The target is a ribosomal L7Ae/L30e/S12e/Gadd45 family protein from Clostridia: MSDAKVWGLIGLASRAGQVASGESACEIALRRGEAALVLLDEGASAGARKALSDACVYRGVPLFIVEAGRIAASIGKPGRMAAAVKPGSLAQQLQRLLQPDSNI

The starting design is a 76-residue helical minibinder: MSIAEKLFKMLANNKLNISNLRKVVKKLSEEDFEELRRLVEERLKEKPSKALEWYFEDVKRAYEEVKREEEEEEEQ

Predicted structure:
């Protein structure tokens, strides 16, 4: 249910030009302050995992690990393992869906 | 529902933000962490998941770091 909405919003954000995809593009977006959240495919390489995780921790940007193939399918770009969503209303909607309101 | 069960549900549903784990793991007692480990291990036997493995590896690493730091502070 919430997963279908997440991937629908990712696709919409991509069509609106609000998604940077691929490890290098995500790192650039993070350095420029143009990433509100990052998604990373569970099949990503250990190097990509470390690089993007370290960058997200340093920048305070949310990072979520997602099921294999979901990013690529949602943005229509085969083989893409990472995506950064620009700040904006779509990113805010995504953050609410991905970060449930629980105080662990 | 225990804090371990709540955290496990987040991991299993791909809804844990791994760039902010230190705040989360500071709330875990040793008993909570062991319950989480058991839940993750049982789920992985039932249904393999690289994402769940990755999430737990990061949680474990953060937990061990925080607990080591707390022990060092108490020794001062």

The site centers on a target strand running from Leu63 to Val66, met by the binder's first loop and the start of helix 2. To one side, binder helix 4 faces the target's Glu42 and Arg49. To the other, binder helix 1 meets the target's last residue, Ile104.

All structures and outcomes here are a model's predictions, plausible but untested by experiment. Each mutant is compared with the parent, the best design up to that point.

## Mutant 1: Trp54Val

Trp54, in binder helix 4, lies against the target's Leu40, Glu42, Arg49 and Ile65. The mutant underperforms in silico and is dropped. Valine still reaches Arg49 and Ile65 but not the other two, so the loss probably reflects surface that only the broad indole ring covered.

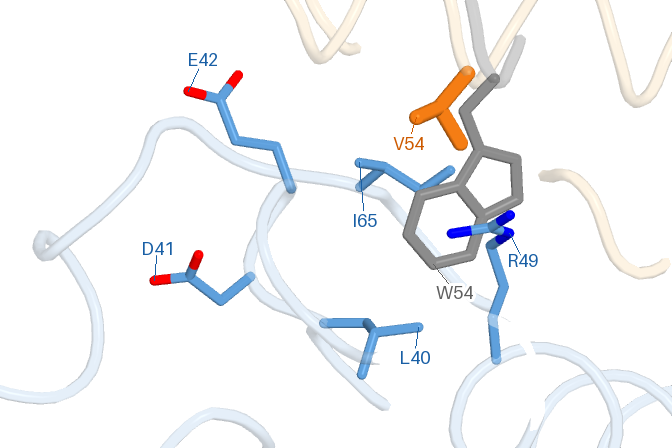
Trp54Val near target Leu40, Glu42, Arg49 and Ile65, with the old side chain in gray, the new one in orange and target residues in blue. Each close-up shows one of several predicted models, with close polar atoms joined by dashes; the description keeps to bonds found in a majority of the models.

## Mutant 2: Glu75Asn

Glu75, at the far end of binder helix 4, has no lasting contact with the target. The computed result is essentially unchanged, and the parent stays. Asparagine makes no contact either, so this charge seems to matter little.

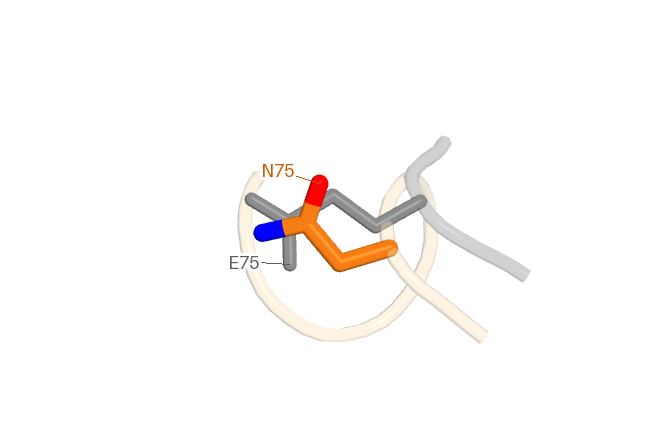
Glu75Asn, with no target residue close enough to draw.

## Mutant 3: Ser19Ala

Ser19, in binder helix 2, touches the target's Cys56 and Val57 and hydrogen-bonds to the backbone of Val61. This mutant outperforms the parent in silico and replaces it. Alanine gives up the hydrogen bond but stays against Cys56 and Val57, while the binder's Trp54 gains a backbone hydrogen bond to target Arg49. A small, helix-favoring methyl group may suit this nonpolar spot better than a hydroxyl.

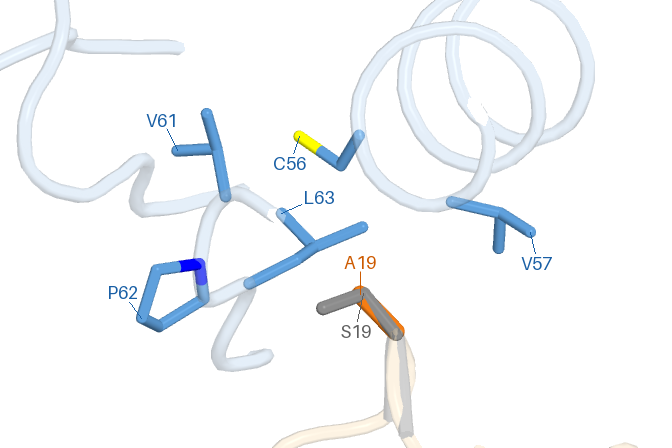
Ser19Ala beside target Cys56, Val57 and Val61.

## Mutant 4: Lys15Arg

From the binder's first loop, Lys15 hydrogen-bonds to target Ser2 and the backbone of Leu97, and rests on Leu98. In silico, the mutant outperforms its parent, so Arg15 is carried forward alongside Ala19. Arginine keeps the Leu97 and Leu98 contacts and trades Ser2 for a salt bridge with Asp3. Its branched guanidinium group is probably better able to serve an acid and a backbone carbonyl at once.

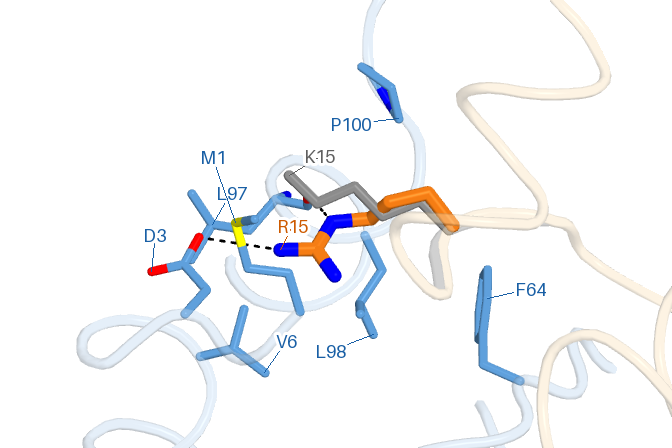
Lys15Arg among target Asp3, Leu97, Leu98 and Pro100.

## Mutant 5: Ala19Ile + Val24Lys + Trp54His + Tyr55Ser

The binder's Ala19 sits against target Cys56 and Val57, Val24 grazes Ile104, and Trp54 covers the patch from Leu40 to Ile65. Tyr55 both leans on target Ile65 and hydrogen-bonds to its backbone. The combination underperforms badly in silico and is discarded. The model cannot place it reliably on the target. Crowding at position 19 or smaller side chains at 54 and 55 could contribute, but their effects cannot be separated.

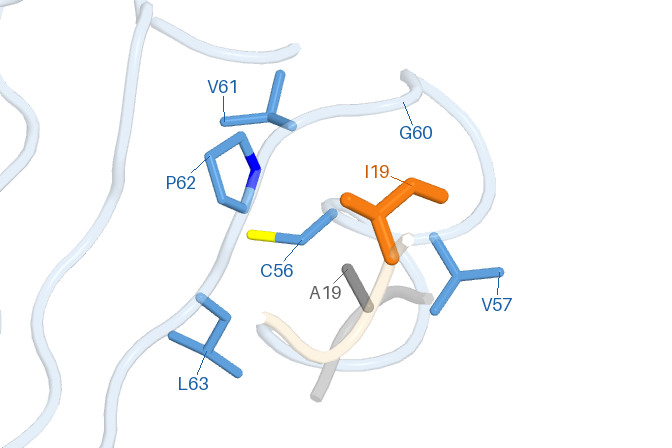
Ala19Ile near target Cys56, Val57 and Val61.

## Mutant 6: Asn14Leu

Asn14, in the binder's first loop, hydrogen-bonds to the backbone of target Ile65. The mutant underperforms by a wide margin in silico and is not kept. Leucine touches Val66 and Glu67 instead, and the binder's Ala19 loses contact with Cys56. Leucine's side chain cannot hydrogen-bond, so it likely leaves a backbone group on the target strand without a partner.

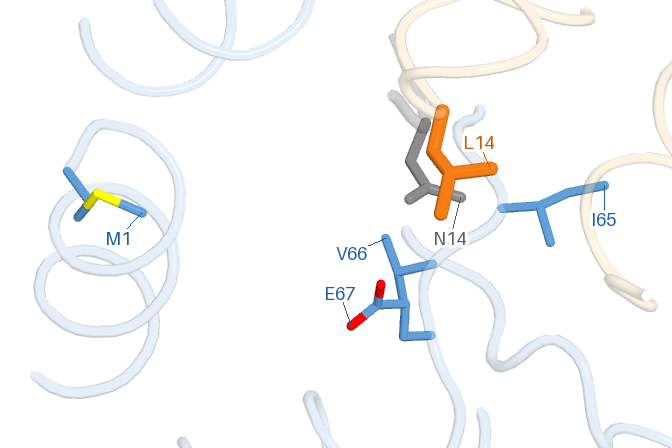
Asn14Leu beside target Ile65, Val66 and Glu67.

## Mutant 7: Asn17His + Ala19Val + Val24Ile + Tyr55Phe

The binder's Asn17 lies against target Pro62 and Phe64 and hydrogen-bonds to the Leu63 backbone. Ala19 meets Cys56 and Val57, Val24 skims Ile104, and Tyr55 engages Ile65. In silico this mutant greatly underperforms, leaving the parent in place. No dependable bound arrangement emerges. Phenylalanine lacks tyrosine's hydrogen-bonding hydroxyl, and histidine and valine add bulk near the strand, but no one substitution can be blamed.

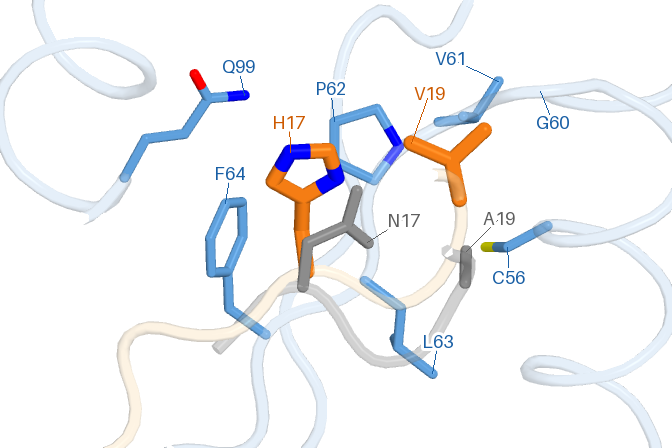
Asn17His + Ala19Val near target Cys56, Pro62, Leu63 and Phe64.

## Mutant 8: Glu65Arg

The binder's Glu65, in helix 4, makes no persistent target contact. Mutant and parent perform about equally in silico, so the substitution is not adopted. Arginine also stays clear of the target, which probably explains why reversing the charge does so little.

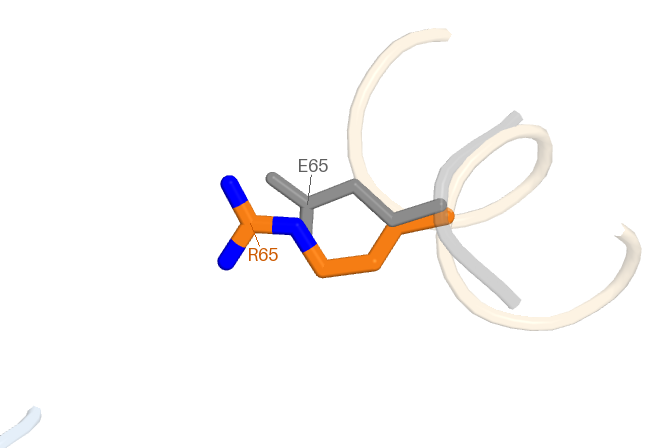
Glu65Arg, with no target residue within drawing range.

## Mutant 9: Leu7Lys + Leu16Ile + Ala19Lys + Ala51Leu

On the binder, Leu7 touches target Ile104, Leu16 brushes Leu63 and Phe64, and Ala19 faces Cys56 and Val57. Ala51 sits against Glu42 and hydrogen-bonds to it through its own backbone. The set underperforms severely in silico and is rejected. Its position on the target becomes uncertain. Lysines in nonpolar contacts and a larger residue beside Glu42 are all plausible causes, none tested alone here.

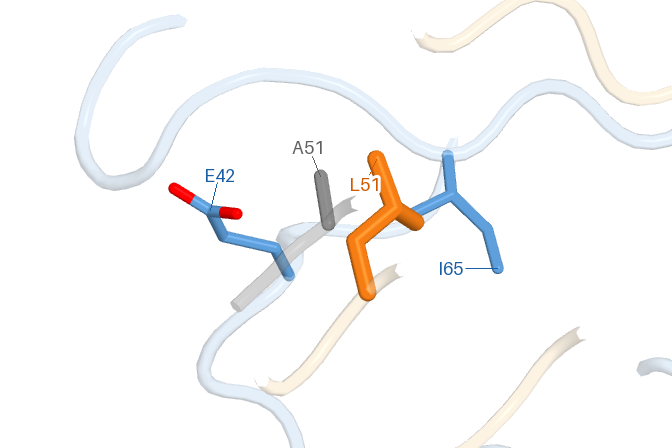
Ala51Leu near target Glu42 and Ile65.

## Mutant 10: Arg15Pro

The binder's Arg15 links target Asp3, Leu97 and Leu98. With proline, the design heavily underperforms in silico, and arginine stays. The model finds no convincing complex. Proline lacks the reach and positive charge that lysine and arginine share, and its ring may also distort the loop.

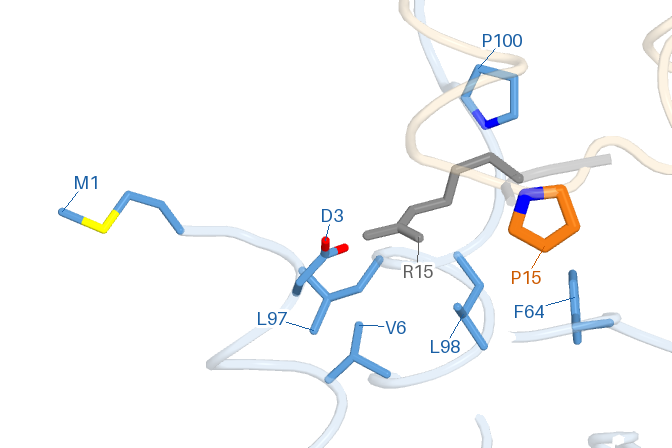
Arg15Pro among target Asp3, Leu97 and Leu98.

## Mutant 11: Ile3Glu

Ile3, in binder helix 1, rests against target Ile104. The mutant underperforms in silico and is set aside. Glutamate makes no steady contact, and the binder's Lys6, Met10 and Lys27 also let go of Ile104. These residues seem to hold the target's tail cooperatively, and an acid is a poor partner for both its nonpolar side chain and its terminal carboxylate.

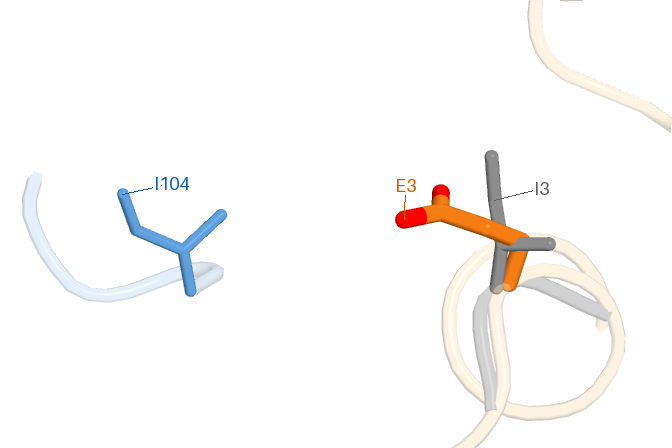
Ile3Glu beside target Ile104.

## Mutant 12: Ile3Ala + Lys6Ser + Ala51Asn + Trp54Phe

The binder's Ile3 and Lys6 both touch target Ile104, while Ala51 meets Glu42 and Trp54 spans Leu40, Glu42, Arg49 and Ile65. The result underperforms drastically in silico, so the parent stands. No trustworthy docking is found. Trimming side chains on both flanks may remove too much contact, though the individual effects are unknown.

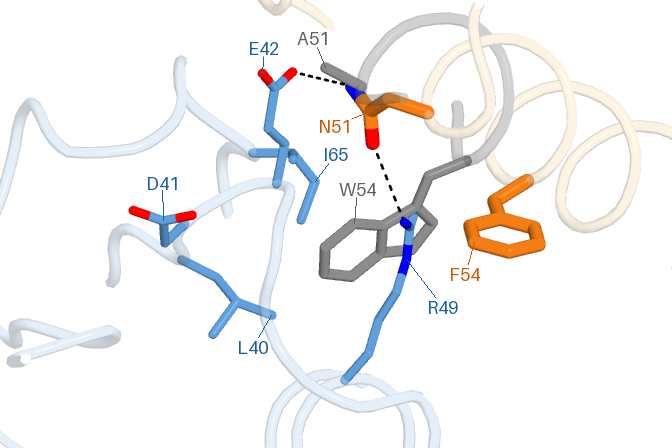
Trp54Phe + Ala51Asn near target Leu40, Glu42, Arg49 and Ile65.

## Mutant 13: Leu7Thr

Leu7 is another helix 1 residue in contact with target Ile104. Threonine underperforms leucine in silico and is not retained. It makes no lasting contact, and the binder also loses the touch of Ile3 on Ile104 and of Ala19 on Cys56. A shorter, more polar side chain probably leaves the cradle for the target's tail incomplete.

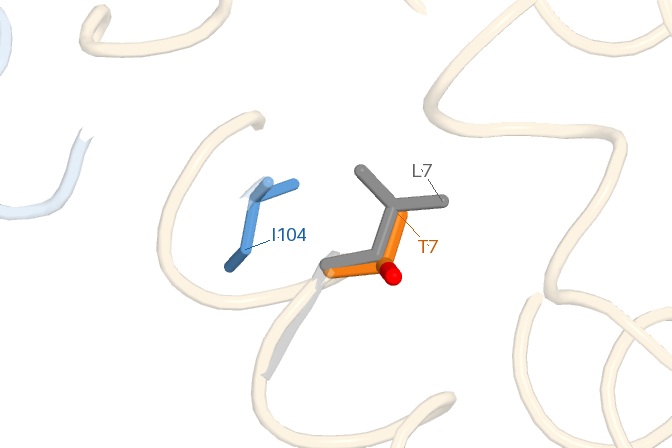
Leu7Thr beside target Ile104.

## Mutant 14: Ala19Leu

The binder's Ala19 nestles against target Cys56 and Val57. This single substitution underperforms sharply in silico, and alanine remains. The model no longer settles on a bound position. Serine and alanine both fit, so leucine is probably just too large. Crowding could also have affected the earlier mutants with isoleucine, valine or lysine here.

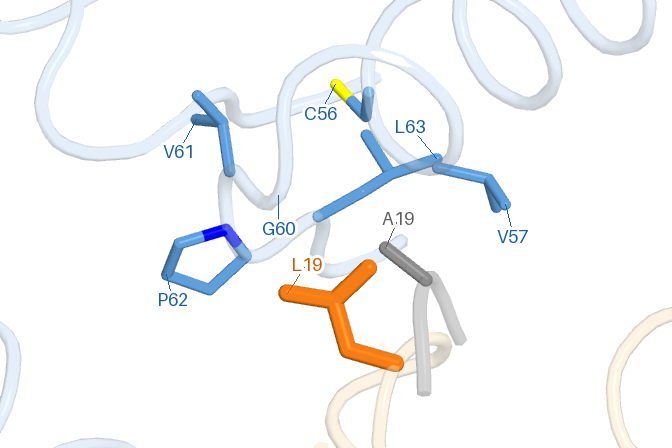
Ala19Leu against target Cys56, Val57 and Val61.

## Mutant 15: Asn14Gln + Trp54Val + Asp58Leu + Glu65Arg

The binder's Asn14 hydrogen-bonds to the target's Ile65 backbone, and Trp54 covers Leu40, Glu42, Arg49 and Ile65. Asp58, which formed a salt bridge with Arg49 in the starting design, now only grazes it, and the binder's Glu65 has no steady contact. Together, the substitutions outperform the parent in silico, and all four are carried forward.

Gln14 lies against target Val66 and hydrogen-bonds to the Glu67 backbone. Val54 touches Arg49 and Ile65, Leu58 leans on Arg49, and Arg65 remains free. Elsewhere, the binder's Met10 gains Pro100, while Ile18 loses Ile65 and Ala19 loses Cys56 and Val57.

Alone, Trp54Val was harmful and Glu65Arg neutral, which points toward Gln14, Leu58 or an interplay among the substitutions. Glutamine preserves a hydrogen-bonding amide, and leucine may cover the aliphatic stem of Arg49, but neither is isolated.

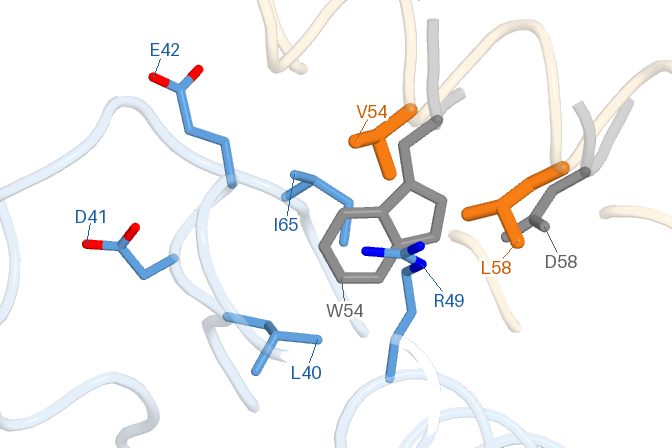
Trp54Val + Asp58Leu near target Glu42, Arg49 and Ile65.

## Mutant 16: Met10Leu

Met10, in binder helix 1, touches target Pro100 and Ile104. The mutant is on a par with its parent in silico, and methionine is kept. Leucine holds Ile104 but not Pro100, suggesting that the Pro100 contact adds little.

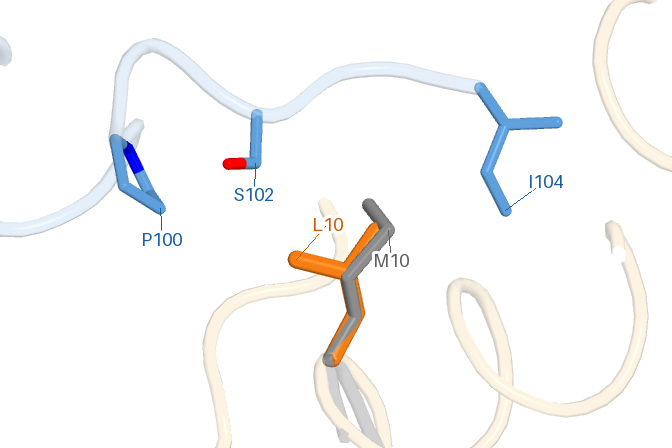
Met10Leu near target Pro100, Ser102 and Ile104.

## Mutant 17: Phe8Leu + Gln14Gly + Leu36Thr + Glu46Arg

Of these binder residues, only Gln14 steadily engages the target, at Val66 and the Glu67 backbone. The mutant underperforms in silico and goes no further. Glycine only brushes Phe64, Ile65 and Leu98, and the other new residues make no stable contact. The lost hydrogen bond may matter, but so might changes to the binder's own packing at positions 8 and 36.

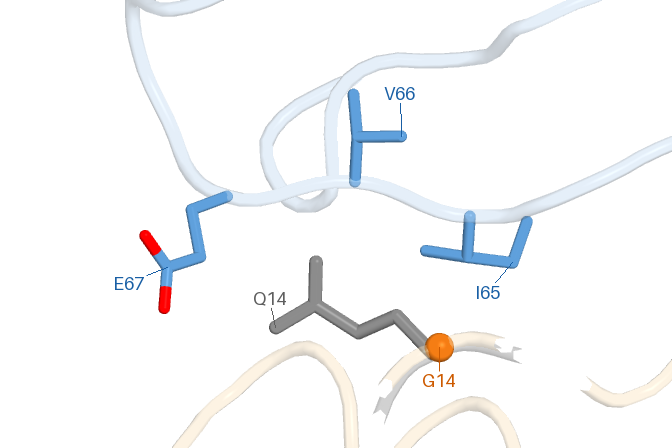
Gln14Gly beside target Ile65, Val66 and Glu67.

## Mutant 18: Leu28Phe

Leu28, in the loop after binder helix 2, has no regular target contact. In silico the mutant underperforms dramatically, and the parent is retained. Phenylalanine does not engage the target either, yet Met10 loses target Pro100 and Leu58 loses Arg49. The contacts alone hardly explain so large a drop; the ring may disturb the binder's fold.

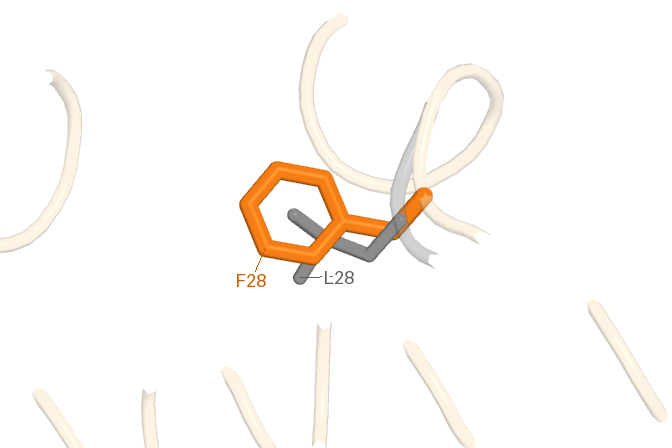
Leu28Phe, with no target residue near enough to show.

## The final design

The best design overall is mutant 15: MSIAEKLFKMLANQRLNIANLRKVVKKLSEEDFEELRRLVEERLKEKPSKALEVYFELVKRAYERVKREEEEEEEQ

It carries Asn14Gln + Lys15Arg + Ser19Ala + Trp54Val + Asp58Leu + Glu65Arg. It far outperforms the starting design in silico, and its interface is predicted with confidence.

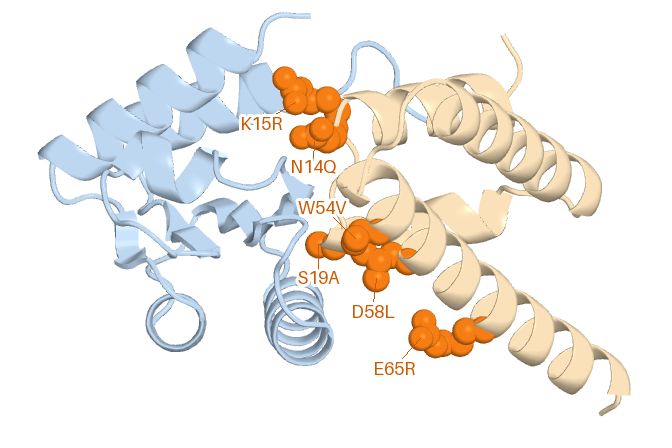
The final complex, with the target in pale blue, the binder in pale orange and side chains that differ from the start as orange spheres.

## What this target wants

Along the target's strand, the predictions favor hydrogen bonds to the backbone. Binder Asn17 and Ile18 bond to Leu63, Tyr55 to Ile65, and Gln14 to Glu67. The best results have an amide side chain at position 14, arginine at 15 to reach target Asp3 and Leu97, and a residue as small as alanine at 19.

For the target's Ile104, the model favors a nonpolar cradle of binder Ile3, Leu7 and methionine or leucine at 10, supported by Lys6, Val24 and Lys27. On the other flank, binder Lys50 and Ala51 meet Glu42, while Val54 and Leu58 cover Arg49. Valine at 54 is favored only in combination; as a lone change it falls short of tryptophan.

The predictions disfavor bulk at binder position 19, leucine at 14, proline at 15, glutamate at 3, threonine at 7 and phenylalanine at 28. Changing the charge at 65 or 75, away from the interface, makes little computed difference.